The target is elongation factor P from Rhizobium etli.

Target sequence: MVKVIASSVRKGNVLDVDGKLYVVLTAQNFHPGKGTPVTQVDMRRIVDGVKVSERWRTTEQVERAFVEDVNFQYLYEDGEGFHFMNPANYDQVVVSQETMGDQKAYLQEGMTCILSIHEGIPLALELPRHVTLEIVETEPVVKGQTASSSYKPAMLSNGIRTSVPPHIDAGTRVVIATEDNSYVERAKD

Starting minibinder sequence: ETWIEEMKKLSKSQKEEVLKRPKVQEAFLRVAKEGPKNDKKFKEAWKKFREAMIKEAKKILAEQ

Every structure here is a prediction, and every statement about binding is inferred from those predictions, with nothing measured.

Problem: The first candidate makes the swap V31I in the binder's third helix, where valine only grazes the target's Q73. What does a slightly larger side chain do here?

Solution: It is less likely to bind, by the model, than the starting design, which remains the parent for further swaps. No reliable pose emerges. Isoleucine may crowd this spot, though such a faint original contact explains little.

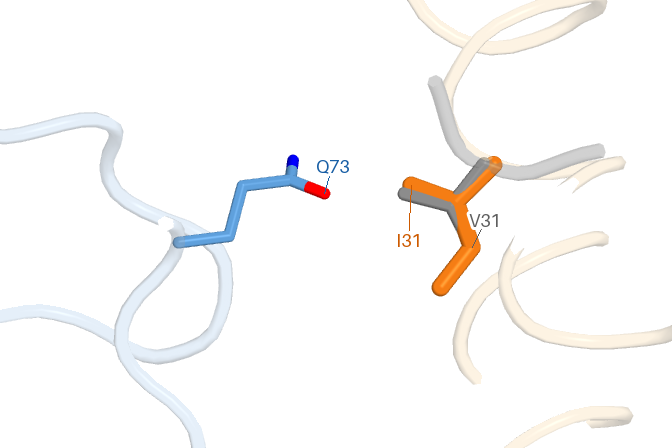
V31I beside the target's Q73, with the old side chain in gray, the new one in orange and target residues in blue. These views use one predicted model apiece and draw its polar contacts as dashes; the text counts only contacts that most of the models share.

Problem: W3, in the binder's first helix, rests against the target's L75, Y76 and E109 and hydrogen-bonds to E109. How does W3F compare?

Solution: The two rank about level in silico, so the parent stays. Phenylalanine lacks the indole NH and keeps only the contact with Y76, which suggests that tryptophan's other contacts are dispensable.

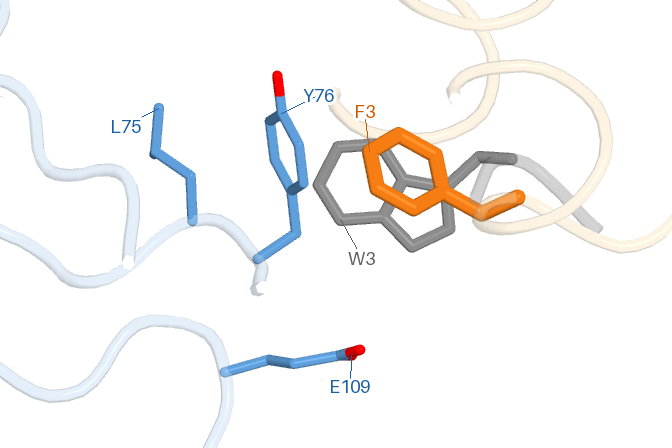
W3F with the target's L75, Y76 and E109.

Problem: Binder E16, in the second helix, shares a backbone hydrogen bond with the target's Q92. K20 brushes Q92, and L29, in the third helix, brushes the target's P87 and Y90. What follows from E16H, K20Y and L29Y together?

Solution: The candidate underperforms in silico and is set aside. Its placement on the target is uncertain. The new rings may be awkward to accommodate, but no single swap can be blamed.

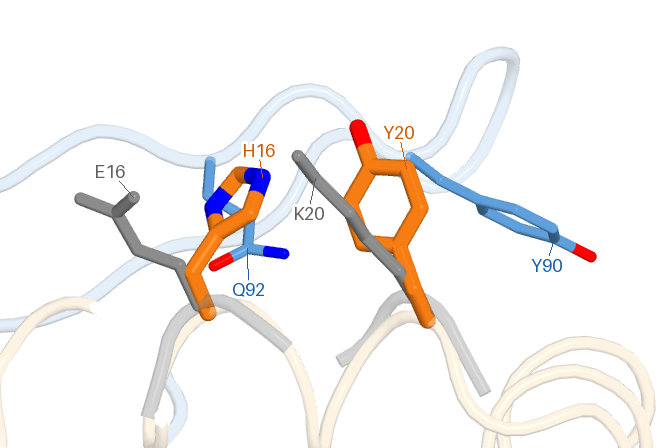
E16H and K20Y near the target's Y90 and Q92.

Problem: K12, in the binder's second helix, lies against the target's E80, while R50, in the fourth, forms a salt bridge with the target's E109. What happens with K12R and R50K, which both keep a positive charge?

Solution: The modelled interaction gets stronger, and this candidate becomes the parent. R12 still lies against E80 and adds a salt bridge to it, while K50 preserves the bridge to E109. Arginine's broad guanidinium group may reach the carboxylate more easily, although the swaps are not tested apart.

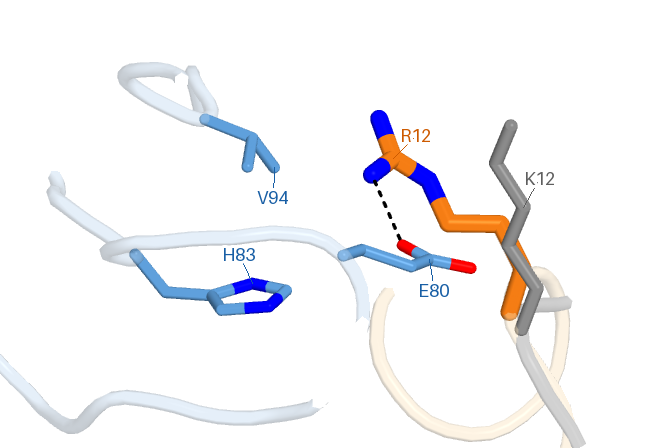
K12R with the target's E80, H83 and V94.

Problem: In the binder's fourth helix, W46 covers the target's L75, E109 and G110 and hydrogen-bonds to E109. Binder K20 lightly touches the target's Q92. How do K20T and W46T fare?

Solution: They score far below the parent in silico and are dropped. The model finds no convincing pose. Threonine offers much less surface than tryptophan, and its branched side chain suits helices poorly, so either swap could contribute.

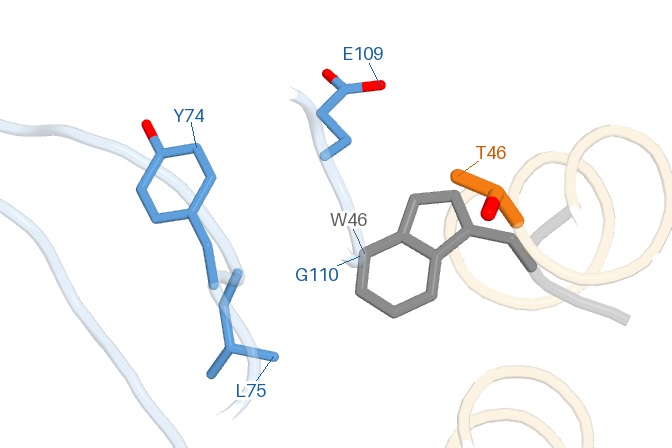
W46T with the target's Y74, L75, E109 and G110.

Problem: K15, in the binder's second helix, makes a salt bridge with the target's D78. What is the effect of K15V?

Solution: Binding becomes less likely, by the model, so lysine stays. V15 leans on the target's Y76 but cannot pair with D78, and the backbone hydrogen bond between binder E16 and target Q92 also disappears. A small nonpolar contact appears to be a poor substitute for the charge pair.

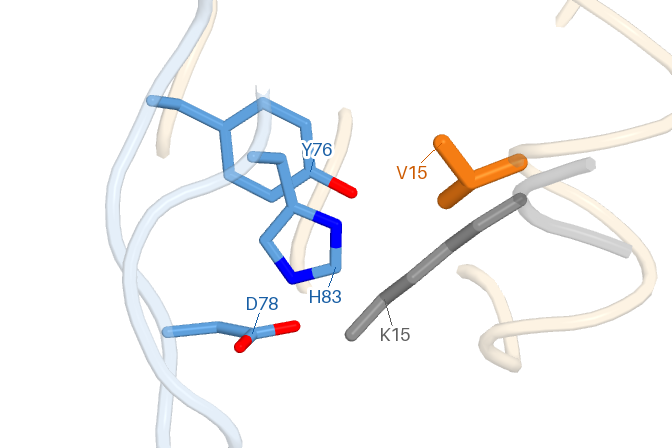
K15V with the target's Y76, D78 and H83.

Problem: D39, in the binder's fourth helix, has no lasting contact with the target. Does D39E change anything?

Solution: This candidate outperforms the parent in silico and takes its place. E39 forms a salt bridge with the target's R173, probably because the extra methylene lets its carboxylate reach. It also comes near the target's negatively charged D189, a possible repulsion that does not cancel the predicted gain.

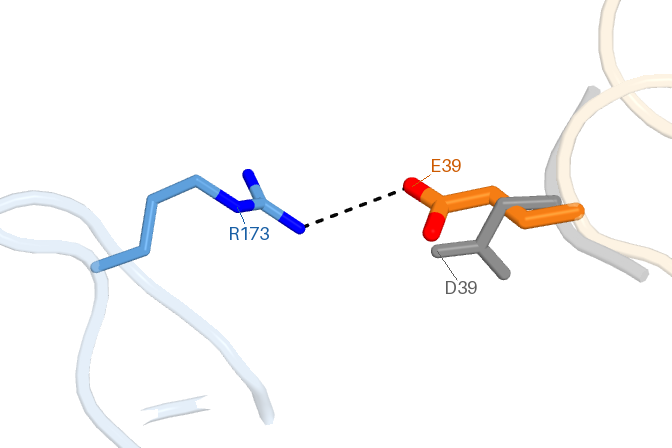
D39E with the target's R173.

Problem: F28, in the binder's third helix, nestles among the target's Q73, M85, P87 and Y90, and binder K15 pairs with the target's D78. What comes of K15D with F28L?

Solution: The modelled interaction gets much weaker, and the parent is kept. No dependable pose remains. Aspartate would put a negative charge beside D78, and leucine would cover less of the patch under the ring. Both are plausible costs, and their shares are unknown.

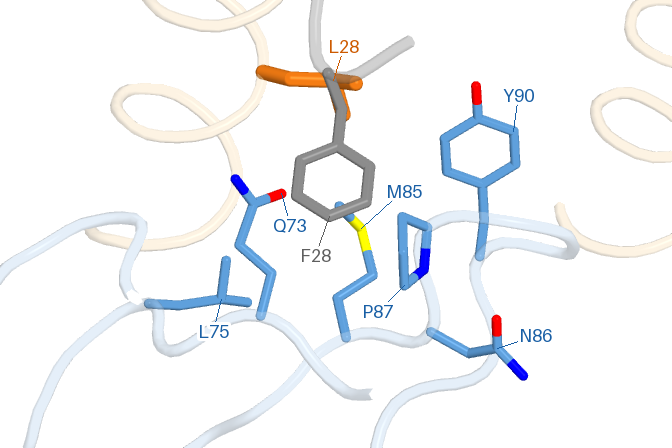
F28L with the target's Q73, L75, M85, N86, P87 and Y90.

Problem: Binder Q25, in the third helix, touches the target's Y90. G35, in the following loop, makes no steady contact, and F42, in the fourth helix, sits against the target's G110. Where do Q25I, G35S and F42L leave the design?

Solution: It ranks higher in silico, and all these swaps enter the new parent. I25 keeps the Y90 contact, while L42 only skims E109 and G110. S35 hydrogen-bonds to the backbone of the target's G110 and T112, and to the T112 side chain.

Elsewhere, binder F28 gains contact with the target's L75 and N86, binder E16 settles against Q92, and binder W3 lets go of L75 and E109. The serine bonds are a tempting explanation, but the gain belongs to the combination.

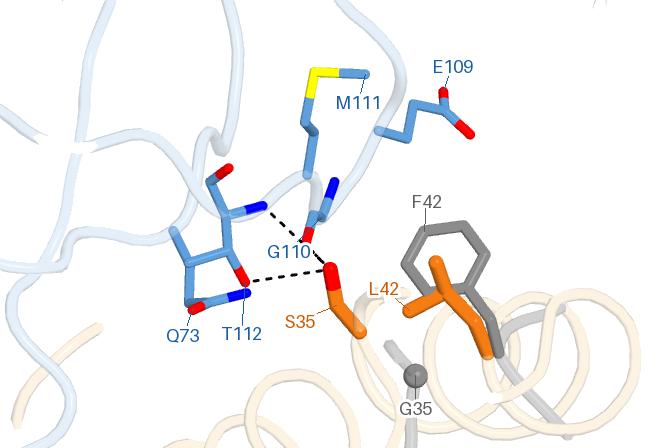
G35S and F42L with the target's Q73, E109, G110, M111 and T112, the old binder overlaid on the new pose.

Problem: Binder E16 now both touches the target's Q92 and shares a backbone hydrogen bond with it. K20 grazes Q92, and W46 still covers L75, E109 and G110. What do E16R, K20S and W46M do together?

Solution: The candidate scores below the parent in silico and is not kept. R16 retains only the backbone bond, and S20 hydrogen-bonds to Q92. M46 touches E109 and G110 but loses L75 and the hydrogen bond to E109. Binder K50 regains a bridge to E109 that the parent has lost, while binder L29, V31 and A32 lose their contacts with the target's P87, G110 and Q73, respectively. A looser fit along the third helix may outweigh the new polar bonds.

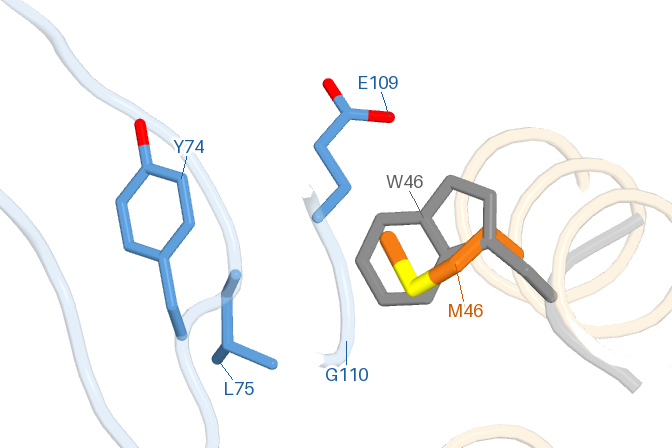
W46M with the target's Y74, L75, E109 and G110.

Problem: Binder I25 rests on the target's Y90, and S35 hydrogen-bonds to the target's G110 and T112. How does a candidate with I25L and S35A rank?

Solution: Its predicted standing is about the same, and the parent is unchanged. L25 touches the target's M85 as well as Y90, while A35 merely brushes Q73, G110 and T112. Either the serine bonds matter less than they seem to, or leucine's added contact offsets their loss.

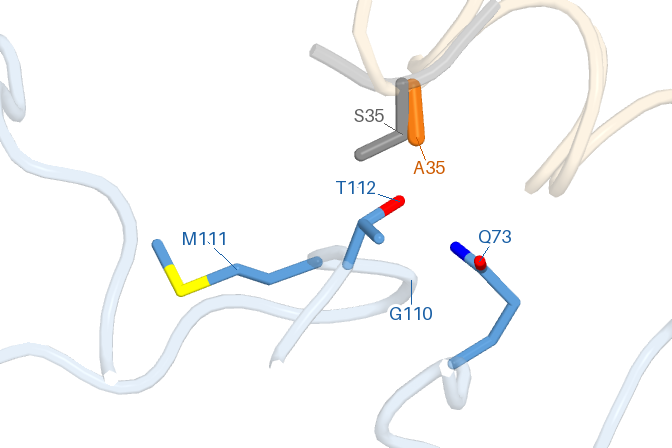
S35A with the target's Q73, G110, M111 and T112.

Problem: L19, in the binder's second helix, contacts the target's L75, M85 and Q92. Binder F28 sits on Q73, L75, M85, N86 and P87. What is the result of L19A with F28Y?

Solution: By the model, this candidate is far less likely to bind, and it is discarded. It has no trustworthy pose. Alanine may leave a gap over L75 and M85, and tyrosine's hydroxyl may fit poorly in a largely nonpolar site. Either or both could be responsible.

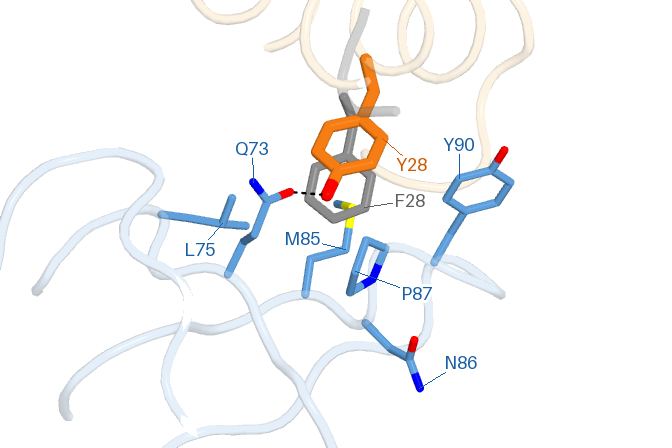
F28Y with the target's Q73, L75, M85, N86, P87 and Y90.

Problem: In the binder's third helix, L29 meets the target's P87 and Y90, and A32 meets Q73 and P87. Binder E39 pairs with the target's R173. What happens with L29F, A32G and E39A?

Solution: The candidate ranks far lower in silico, so the parent stands. F29 only grazes Y90, and neither G32 nor A39 holds a contact. Binder E16 loses its packing against Q92, V31 leaves G110, and S35 loses its bond to the G110 backbone. Binder E1 also approaches the target's like-charged E109. Added contacts from binder F28 to Y90 and K50 to E109 do not compensate. Lost packing, the missing salt bridge and glycine's tendency to loosen helices could all contribute.

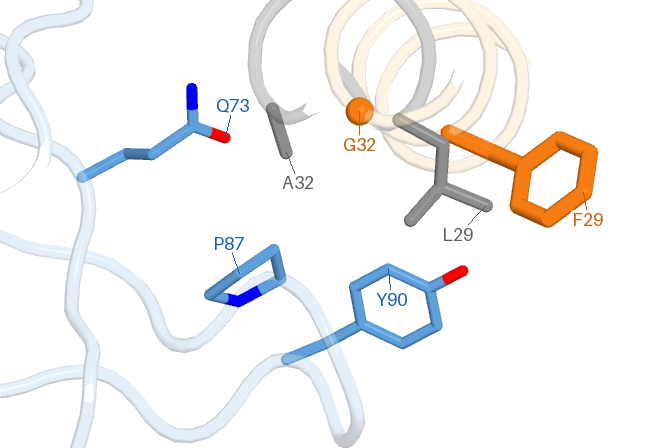
L29F and A32G with the target's Q73, P87 and Y90.

Problem: Binder E16 lies against the target's Q92, with a backbone hydrogen bond between them. What does E16R do alone?

Solution: The modelled interaction holds roughly steady, and the parent keeps its place. R16 preserves both kinds of contact. Backbone bonding needs no particular side-chain charge, which probably explains why the reversal is tolerated.

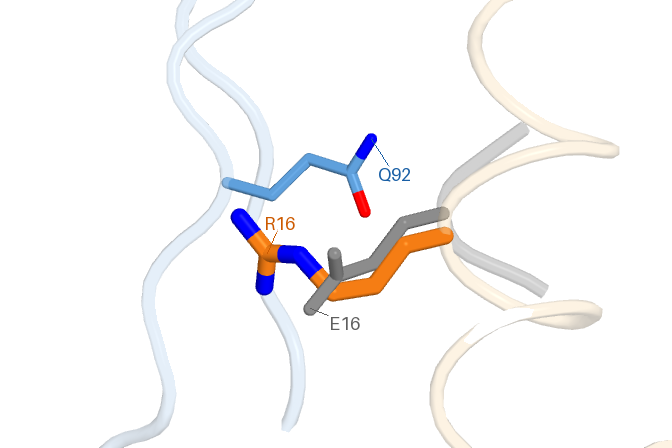
E16R with the target's Q92.

Problem: This candidate combines E16R, at the contact with the target's Q92, with W46M, where tryptophan covers L75, E109 and G110. Binder K20 is left in place. How does it compare?

Solution: It roughly ties with the parent in silico and does not replace it. R16 keeps its Q92 contacts. M46 again touches only E109 and G110, while binder L42 settles on G110 and K50 bridges to E109. Long, flexible methionine seems an adequate stand-in here. The earlier version that also carries K20S ranks lower, which points to that swap as the cost in this setting, despite its new hydrogen bond.

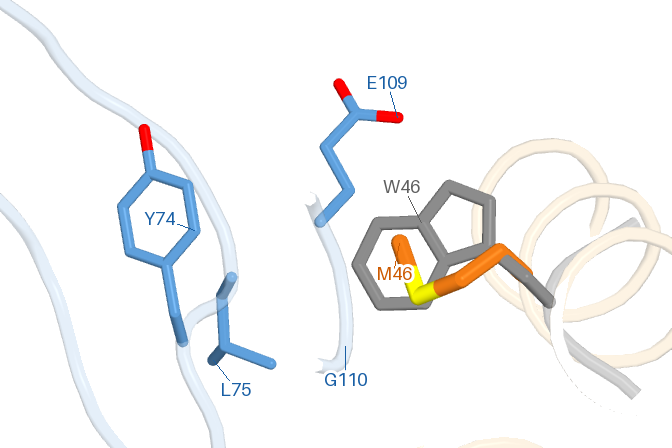
W46M with the target's Y74, L75, E109 and G110.

The best design overall is the standing parent, carrying K12R, Q25I, G35S, D39E, F42L and R50K. It ranks far above the start in silico, with a confidently predicted interface.

Final sequence: ETWIEEMKKLSRSQKEEVLKRPKVIEAFLRVAKESPKNEKKLKEAWKKFKEAMIKEAKKILAEQ

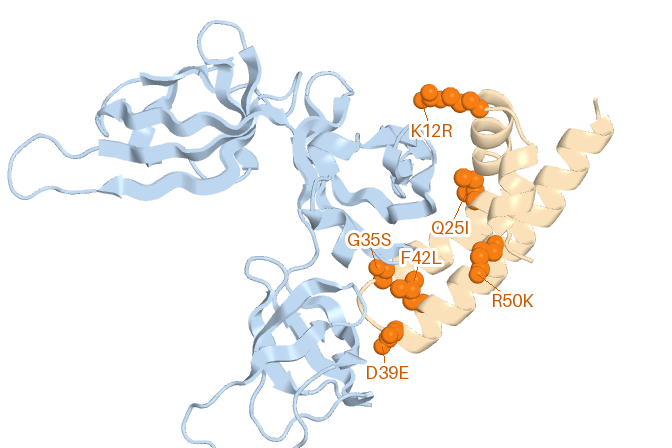
The whole final complex, with the target in pale blue, the binder in pale orange and side chains that differ from the start as orange spheres.

The predictions favor nonpolar cover for the target's L75, M85, P87 and Y90, supplied by binder L19, F28, L29, A32 and F49, with isoleucine or leucine at 25. Binder W3 and M7 cover the target's Y76, and phenylalanine also serves at 3. Position 46 suits a large side chain over the target's E109 and G110, either tryptophan or, as tested alongside E16R, methionine.

Around this patch, the predictions favor complementary charges with enough reach: binder R12 for the target's E80, K15 for D78 and E39 for R173. Binder position 16 accepts glutamate or arginine. S35 offers hydrogen bonds near the target's T112, though alanine does about as well when paired with I25L.

The clearest swaps to avoid, by the model, are V31I and K15V, along with K20S in the setting tested. Shrinking binder L19 or A32, replacing F28 or L29, and placing threonine at 46 also look risky, but that evidence comes only from combined swaps.